Biochemist: How does a nanobody grip a surface where aromatic and aliphatic side chains sit among charges and backbone polar groups? It has to cover the greasy parts without leaving the polar ones unpaired. Our target is the single-stranded DNA-binding protein from Sphingobacterium.

Target sequence: MQHLTARVTQDARVKTFENGRSVVNFKVVKNRYYKNKEGKRIEQAEFFQCSYWRTAKIAPYITKGQVVELLGEPSADCYIGIDGKPVPVMRLKVNEIIFHSAQKKAEEKSTDNTNKNTAESSDDLPF

Starting nanobody: QVQLQESGGGLVQAGGSLRLSCAASGNPISLLSIGWYRQAPGKEREFVAAIFRNGFIKYADSVKGRFTISRDNAKNTVYLQMNSLKPEDTAVYYCASIFGDYWGQGTQVTVSS

Modelled complex:
């Protein structure tokens, strides 16, 4: 189970299969920063190809620039690119997604009563 | 079991306002992420607005600046304030738990020109 906070790089797309199932596909980038022994800031970017199977209702909220917190199962894959060279792919099958406001304008901000006893759902759905 | 019930729909003239309510039972509303969706005759259901458990709020572009979603935990209710209504806002409005399978029954909003 992988946990990461990342930024959506493109709007999510929904694919609906003949059996009626839907998947929400989107891509995220995680930037990491750390300082080396000299105090120099080192920056790394990692991209993940994400899929979310629980409900398509979430797709309109997964838009470019959105910061999301993801819990999911990672996998590595590879395909052959246009130039004939292998291209590695990090995939994430997302179990849970949490949206974070970068800059909310205006709406009444709910102050959570942070009762943490309700973690999220698992594979099976709902609440 | 979570149950959701919409109310507040009705007939209103263009430019008018309505406030829809989505009352929850079976769980505190503070533990839910609630979305409003609408479906006009002959069209697919589309999202309108959402308020997530952590307070994140999002609107469809077609309603930004006119609609406001809010939550009252004491009343266990999510509201959708709809101002400056247009005939194209005419639809059945549903509230739903975004991450669950619970939908309300729907409330009709009709905006006359």
């Amino acid at each position: 189970m992988q946990h990461l906070t990342a930024r959506v790089t493109q709007d999510a797309r929904v694919k609906t299969f003949e059996n009626g199932r839907s998947v929400v596909n989107f891509k995220v980038v995680k930037n990491r920063y750390y300082k080396n022994k000299e105090g120099k800031r080192i920056e790394q970017a990692e991209f993940f190809q994400c899929s979310y199977w629980r409900t398509a209702k979430i797709a309109p909220y997964i838009t470019k620039g959105q910061v999301v917190e993801l819990l999911g199962e990672p996998s590595a894959d590879c395909y052959i690119g246009i130039d004939g060279k292998p291209v590695p792919v990090m995939r994430l099958k997302v179990n849970e997604i949490i949206f974070h406001s970068a800059q909310k304008k205006a709406e009444e901000k709910s102050t959570d009563n942070t009762n943490k006893n309700t973690a999220e759902s698992s594979d099976d759905l709902p609440f | 079991q979570v149950q959701l019930q919409e109310s507040g729909g009705g007939l209103v003239q263009a430019g008018g306002s309505l406030r829809l309510s989505c009352a929850a039972s079976g769980n505190p509303i503070s533990l839910l992420s609630i979305g409003w969706y609408r479906q006009a005759p002959g069209k697919e259901r589309e999202f309108v607005a959402a308020i997530f458990r952590n307070g994140f709020i999002k609107y469809a572009d077609s309603v930004k600046g006119r609609f406001t979603i809010s939550r009252d935990n004491a009343k266990n209710t999510v509201y959708l304030q709809m101002n400056s209504l247009k005939p194209e806002d005419t639809a059945v409005y549903y509230c739903a738990s975004i991450f669950g399978d619970y939908w309300g029954q729907g409330t009709q909003v009709t905006v006359s020109s």

Structural biologist: The structures here are computed, and every effect on binding is predicted from them rather than measured. Numbering runs sequentially along each chain, with no antibody scheme. At the start, binder Tyr37, Phe47, Ala50, Phe52, Lys58 and Ile98 surround Tyr61 on a target helix. CDR2 also reaches the strand carrying target Phe99, while the CDR3 backbone hydrogen-bonds to target Lys57.

Biochemist: That is our baseline until a change to the binder beats it. Ile57 in CDR2 has no steady target contact. Would Ile57→Leu bind less well?

Structural biologist: Yes, it is predicted to bind less well, and no reliable pose emerges. The contacts don't explain why, and Ile57 stays.

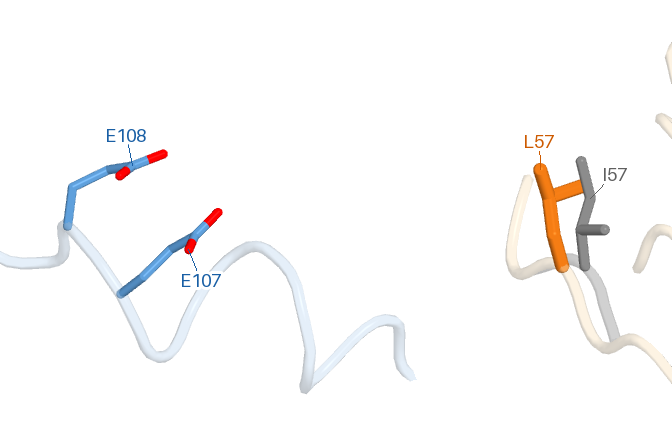
Ile57→Leu near target Glu107 and Glu108, with the old side chain gray, the new one orange and target residues blue. Only one of the repeated predictions is pictured each time, with dashes for its possible hydrogen bonds; the text goes by what most predictions agree on, which may be fewer bonds.

Biochemist: Binder Leu31 in CDR1 has no regular partner, and Asp101 in CDR3 grazes target Lys57. Say whether Leu31→Thr with Asp101→Ile raises binding.

Structural biologist: It doesn't; it lowers predicted binding and leaves the placement uncertain. Removing a negative charge near a lysine may cost something, but the two changes can't be separated.

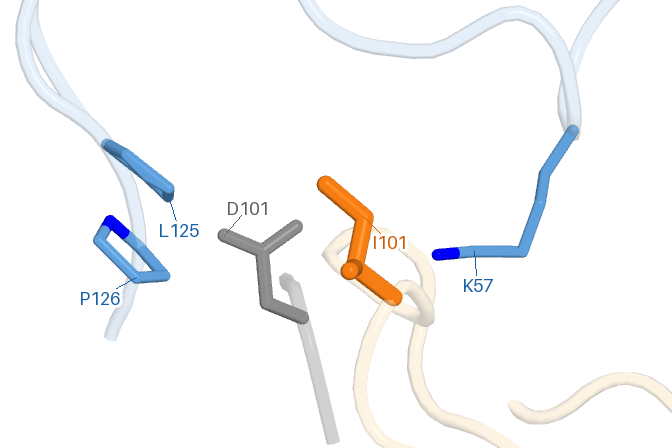
Asp101→Ile, laid onto the earlier pose, near target Lys57, Leu125 and Pro126.

Biochemist: Binder Phe52 rests against target Tyr61 and Phe99, and the binder's own Phe99 against target Tyr52, Ile58 and Ile97. Would Phe52→Tyr with Phe99→Leu compromise the hold?

Structural biologist: Yes, the modelled hold weakens, with no dependable arrangement to inspect. The added hydroxyl might lack a partner, or leucine might cover the hydrophobic patch less fully than a ring.

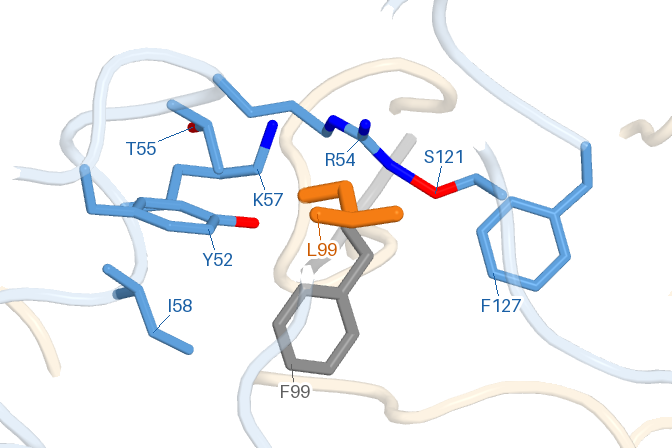
Binder Phe99→Leu, overlaid on the earlier pose, with target Tyr52, Arg54 and Ile58.

Biochemist: Take that same binder ring and Tyr102, which has no lasting contact. Would Phe99→Pro with Tyr102→Arg be a step backward?

Structural biologist: Yes, computed binding worsens, and the docking is unresolved. Proline removes the aromatic surface and restricts the backbone, which could distort CDR3, though the new positive charge may also matter.

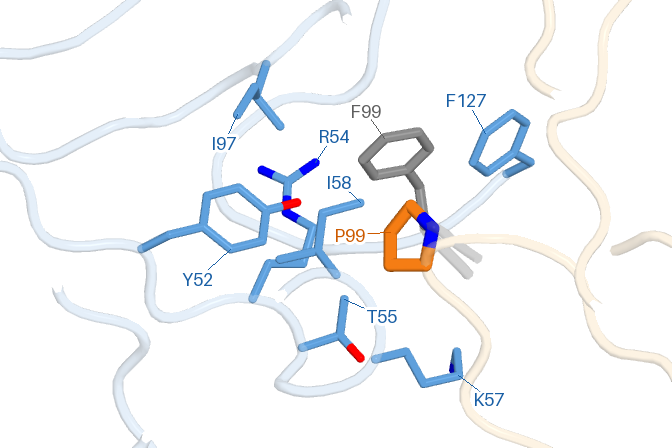
Binder Phe99→Pro on the earlier pose, with target Tyr52, Ile58 and Ile97.

Biochemist: In CDR3, the Ser97 backbone hydrogen-bonds to target Lys57, and Ile98 leans on target Tyr61. Would Ser97→Thr with Ile98→Leu bind less well than the baseline?

Structural biologist: Yes, less well in the prediction, and without a trustworthy pose. Both changes are conservative, but both alter branching next to the backbone, so this stretch may be sensitive to shape.

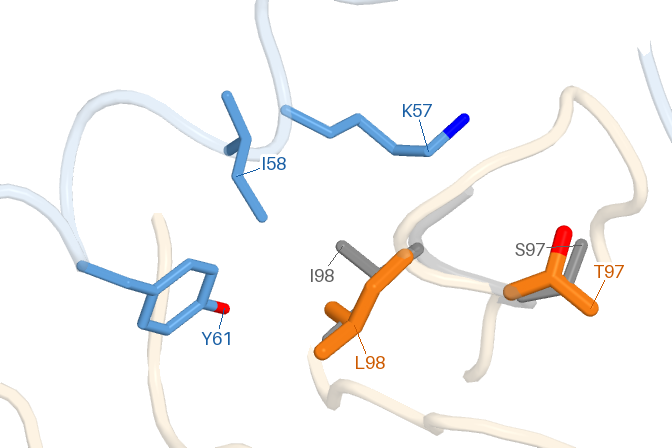
Ser97→Thr and Ile98→Leu on the earlier pose, with target Lys57, Ile58 and Tyr61.

Biochemist: Say whether Ile57→Lys with Ile98→Glu raises binding. Only the second isoleucine has a steady partner, target Tyr61.

Structural biologist: It doesn't; expected binding falls, and the new contacts can't be assigned. A carboxylate is costly to bury against an aromatic ring, which is a plausible cause, although the new lysine could contribute.

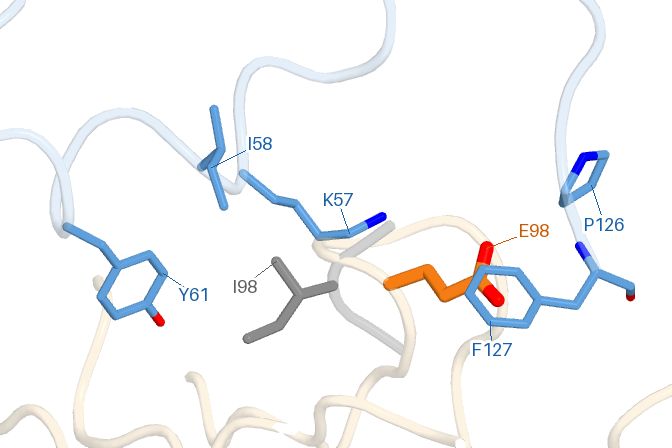
Ile98→Glu on the earlier pose, beside target Lys57, Ile58 and Tyr61.

Biochemist: Would Ser97→Gln alone, where the backbone meets target Lys57, compromise the hold?

Structural biologist: Yes, the predicted hold loosens, and the binder finds no clear position. Glutamine offers the same backbone groups, so the old contact doesn't explain the loss.

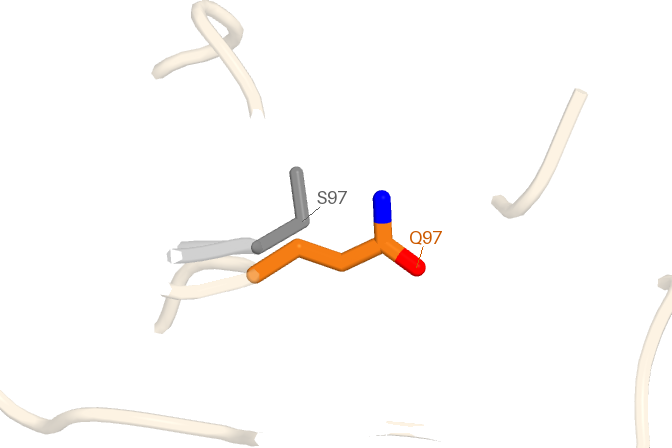
Ser97→Gln, with no target residue close enough to draw.

Biochemist: Binder Lys58 lies against target Tyr61 and hydrogen-bonds to target Thr63. Would Lys58→Val be a step backward?

Structural biologist: Yes, modelled binding worsens, leaving the geometry in doubt. Lysine combines a long hydrocarbon stem with a polar tip, and valine probably can't replace both. The starting design remains the baseline.

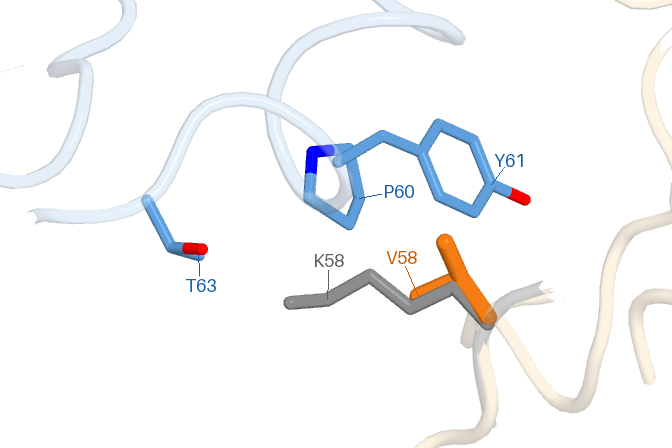
Lys58→Val on the earlier pose, with target Pro60, Tyr61 and Thr63.

Biochemist: Binder Ser97 and Gly100 both meet target Lys57 through backbone hydrogen bonds. Would Ser97→Gln with Gly100→Asp bind less well?

Structural biologist: No, it is predicted to bind better, and it becomes the baseline. Those bonds persist, while Asp100 adds a salt bridge to target Lys57 and a backbone hydrogen bond to target Thr55. Binder Tyr37 and Tyr102 also gain hydrogen bonds with that lysine residue. Since Gln97 alone loses, Asp100 appears to make the difference, perhaps by pairing the charge and settling the loop. Whether glutamine helps alongside it is unknown.

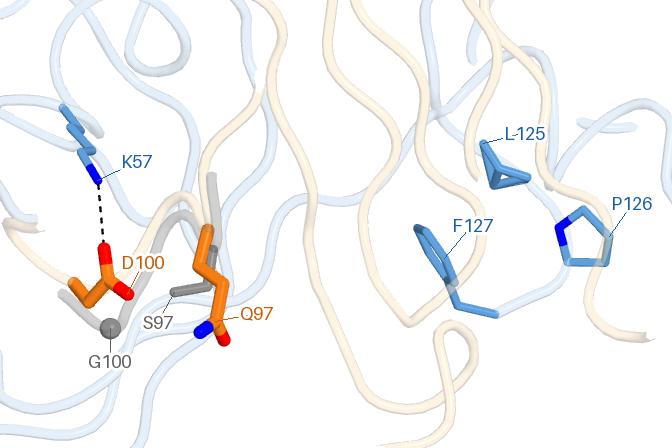
Ser97→Gln and Gly100→Asp, with target Lys57, Leu125, Pro126 and Phe127.

Biochemist: Phe56 in CDR2 now spreads across target Gln66, Phe99, His100 and Ser101. Say whether Phe56→Leu raises binding.

Structural biologist: It does, by a large predicted margin, so leucine joins the baseline. It touches only target Phe99 and Ser101, and binder Lys58 switches its hydrogen bond from target Thr63 to Gln66. A smaller hydrophobic side chain may let CDR2 seat more comfortably, but the contacts don't account for so large a gain.

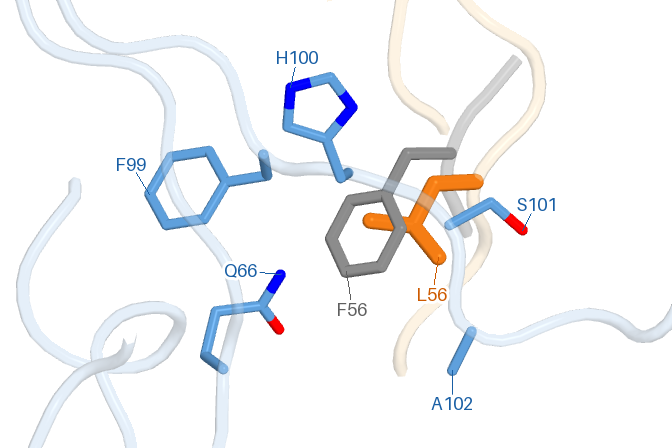
Phe56→Leu beside target Gln66, Phe99, His100 and Ser101.

Biochemist: With that leucine on the target strand and binder Ala50 against target Tyr61, would Ala50→Ser plus Leu56→Thr compromise the hold?

Structural biologist: Yes, severely, according to the prediction. Ser50 still meets target Tyr61, while Thr56 keeps target Ser101 but loses target Phe99. Lost hydrophobic cover or a poorly accommodated hydroxyl could be responsible. Neither change is kept.

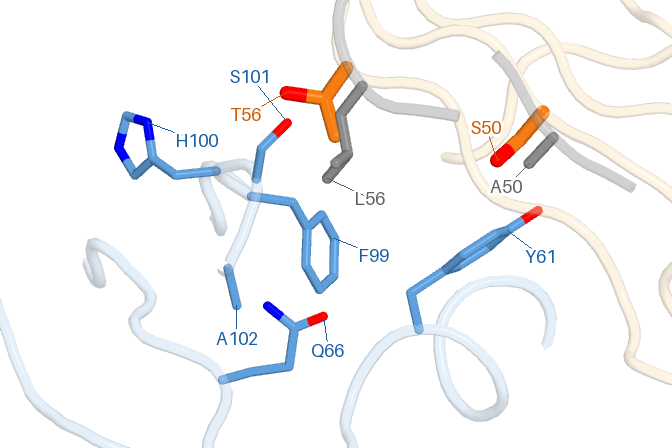
Ala50→Ser and Leu56→Thr, with target Tyr61, Phe99 and Ser101.

Biochemist: Binder Ala50 and Phe52 both touch target Tyr61, and Phe52 also meets target Phe99. Would Ala50→Trp with Phe52→His be a step backward?

Structural biologist: Yes, computed binding worsens greatly, and no convincing complex forms. Tryptophan probably needs more room than alanine leaves, and histidine may be too polar between the target's rings.

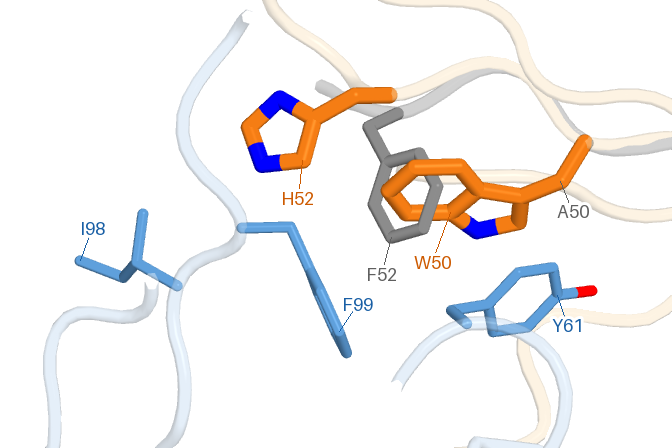
Ala50→Trp and Phe52→His on the earlier pose, with target Tyr61, Ile98 and Phe99.

Biochemist: Binder Leu56 contacts target Phe99 and Ser101, while binder Phe99 now sits against target Ile58, Ile97 and Phe99. Would Leu56→Ile with Phe99→Leu bind less well?

Structural biologist: Yes, far less well by prediction, with no settled pose. Leucine at binder position 99 again appears in a losing design, which suggests the ring matters, though neither design isolates it.

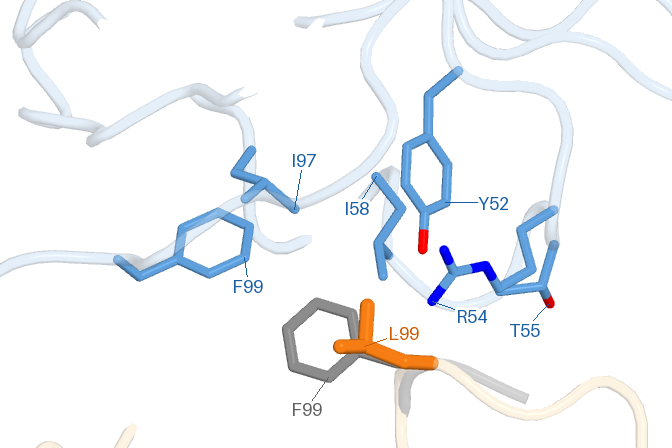
Binder Phe99→Leu on the earlier pose, with target Tyr52, Ile58, Ile97 and Phe99.

Biochemist: Say whether Ala50→Gly with Leu56→Phe raises binding. That removes the methyl touching target Tyr61 and restores the ring beside target Phe99 and Ser101.

Structural biologist: It does in the prediction, giving a new baseline. Gly50 only brushes target Tyr61, and Phe56 regains target Gln66 and His100. Binder Lys58 returns from target Gln66 to Thr63, and the two Phe99 residues lose contact. This design differs from the earlier Phe56 baseline only by Gly50, so glycine earns credit, possibly for giving target Tyr61 room. It doesn't follow that phenylalanine beats leucine here.

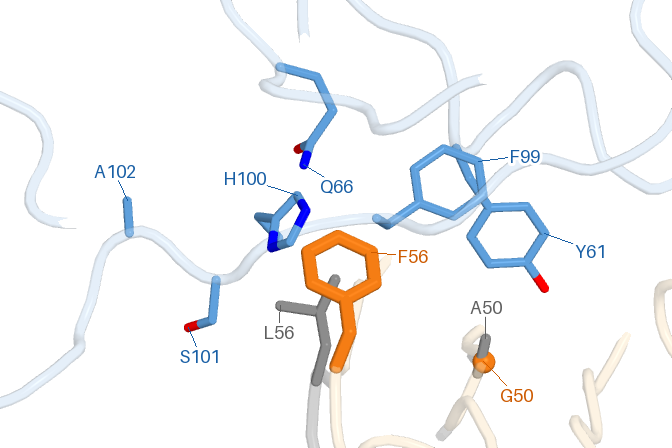
Ala50→Gly and Leu56→Phe, with target Tyr61, Gln66, Phe99 and His100.

Biochemist: Would Gly50→Ser, at that light contact with target Tyr61, compromise the hold?

Structural biologist: Yes, the modelled hold weakens sharply. Serine presses against the tyrosine and the binder shifts. With glycine also beating alanine, crowding seems the likely reason, so a closer contact need not be a better one. Gly50 stays.

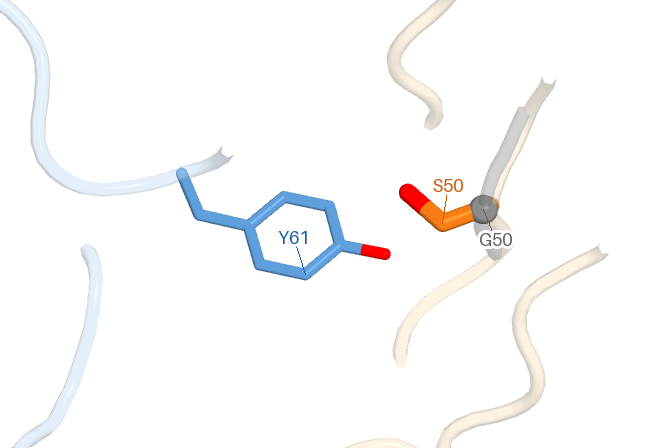
Gly50→Ser beside target Tyr61, with the old binder laid onto the new pose.

Biochemist: In CDR2, Asn54 hydrogen-bonds to the backbone of target Phe99, while Gly55 has no consistent contact. Would Asn54→Ala with Gly55→Thr be a step backward?

Structural biologist: Yes, predicted binding worsens. The pose moves, and neither new residue keeps a steady contact. Alanine can't make the side-chain hydrogen bond, and threonine may strain a turn that suits glycine.

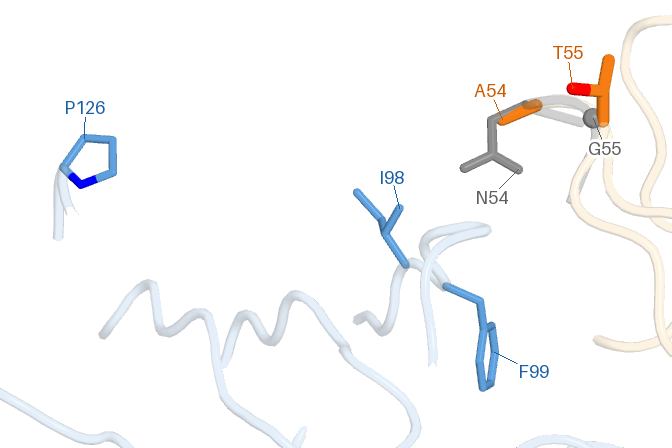
Asn54→Ala and Gly55→Thr near target Ile98, Phe99 and Pro126.

Biochemist: Binder Phe56 covers target Gln66 and Phe99 through Ser101, while Asp101 skims target Arg54, Thr55 and Lys57. Would Phe56→Ile with Asp101→Phe bind less well?

Structural biologist: Yes, it is expected to bind much less well. The binder repositions, Ile56 retains only target His100, and binder Lys58 trades target Thr63 for Gln66. Phe101 merely skims the same neighbours. Reduced strand coverage and loss of an acid near basic residues could both contribute.

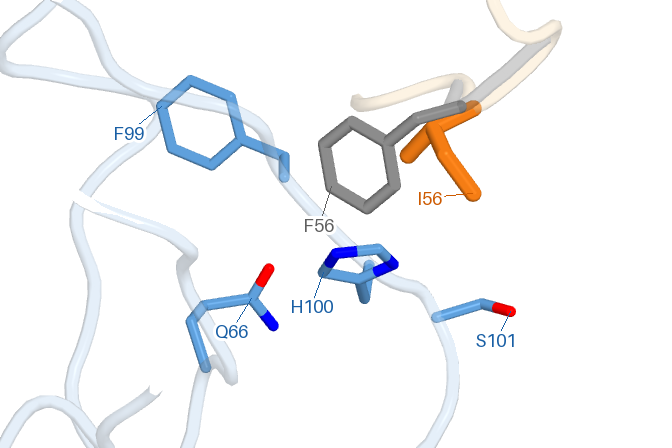
Phe56→Ile with target Gln66, Phe99, His100 and Ser101.

Biochemist: In the unchanged baseline, Asn54 bonds to the target Phe99 backbone, and Ile98 nestles against target Ile58 and Tyr61. Say whether Asn54→Tyr with Ile98→Tyr raises binding.

Structural biologist: It doesn't; predicted binding drops steeply, with no credible pose. Either ring might be too bulky for its place, and the asparagine's hydrogen bond is presumably lost.

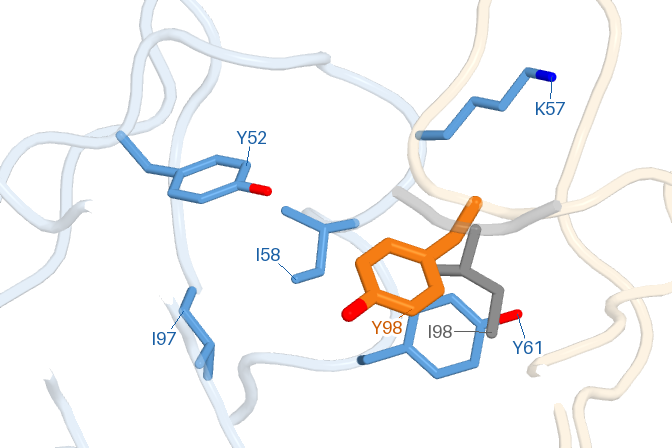
Ile98→Tyr among target Tyr52, Lys57, Ile58, Tyr61 and Ile97.

Biochemist: Which design comes out best overall?

Structural biologist: The one carrying Ala50→Gly, Ser97→Gln and Gly100→Asp, with its original Phe56 restored. It is predicted to bind far better than the start, and its interface is modelled with confidence.

Final sequence: QVQLQESGGGLVQAGGSLRLSCAASGNPISLLSIGWYRQAPGKEREFVAGIFRNGFIKYADSVKGRFTISRDNAKNTVYLQMNSLKPEDTAVYYCAQIFDDYWGQGTQVTVSS

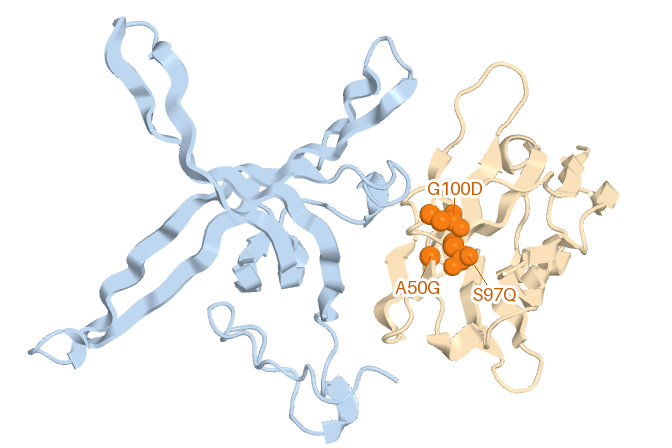
The final complex, with the target pale blue, the binder pale orange and side chains that differ from the start as orange spheres.

Biochemist: So what does this target want from a binder?

Structural biologist: The predictions favor surrounding target Tyr61 with binder Tyr37, Phe47, Phe52, Ile98 and the long stem of Lys58, while glycine at position 50 leaves it space. At target Lys57 they favor CDR3 backbone hydrogen bonds and an aspartate at binder position 100, seen here together with Gln97. Along the target strand, they favor a hydrogen-bonding Asn54 and leucine or phenylalanine at binder position 56, though leucine with Gly50 is untested. Binder Phe99 supplies aromatic cover for target Ile58 and Ile97.

They argue against adding a side chain at binder position 50 or shortening Lys58 to valine. More tentatively, because those changes come in pairs, they discourage beta-branched residues at binder position 56, charge or a bulky ring at 98, loss of the ring at 99, and a hydrophobic replacement for Asp101.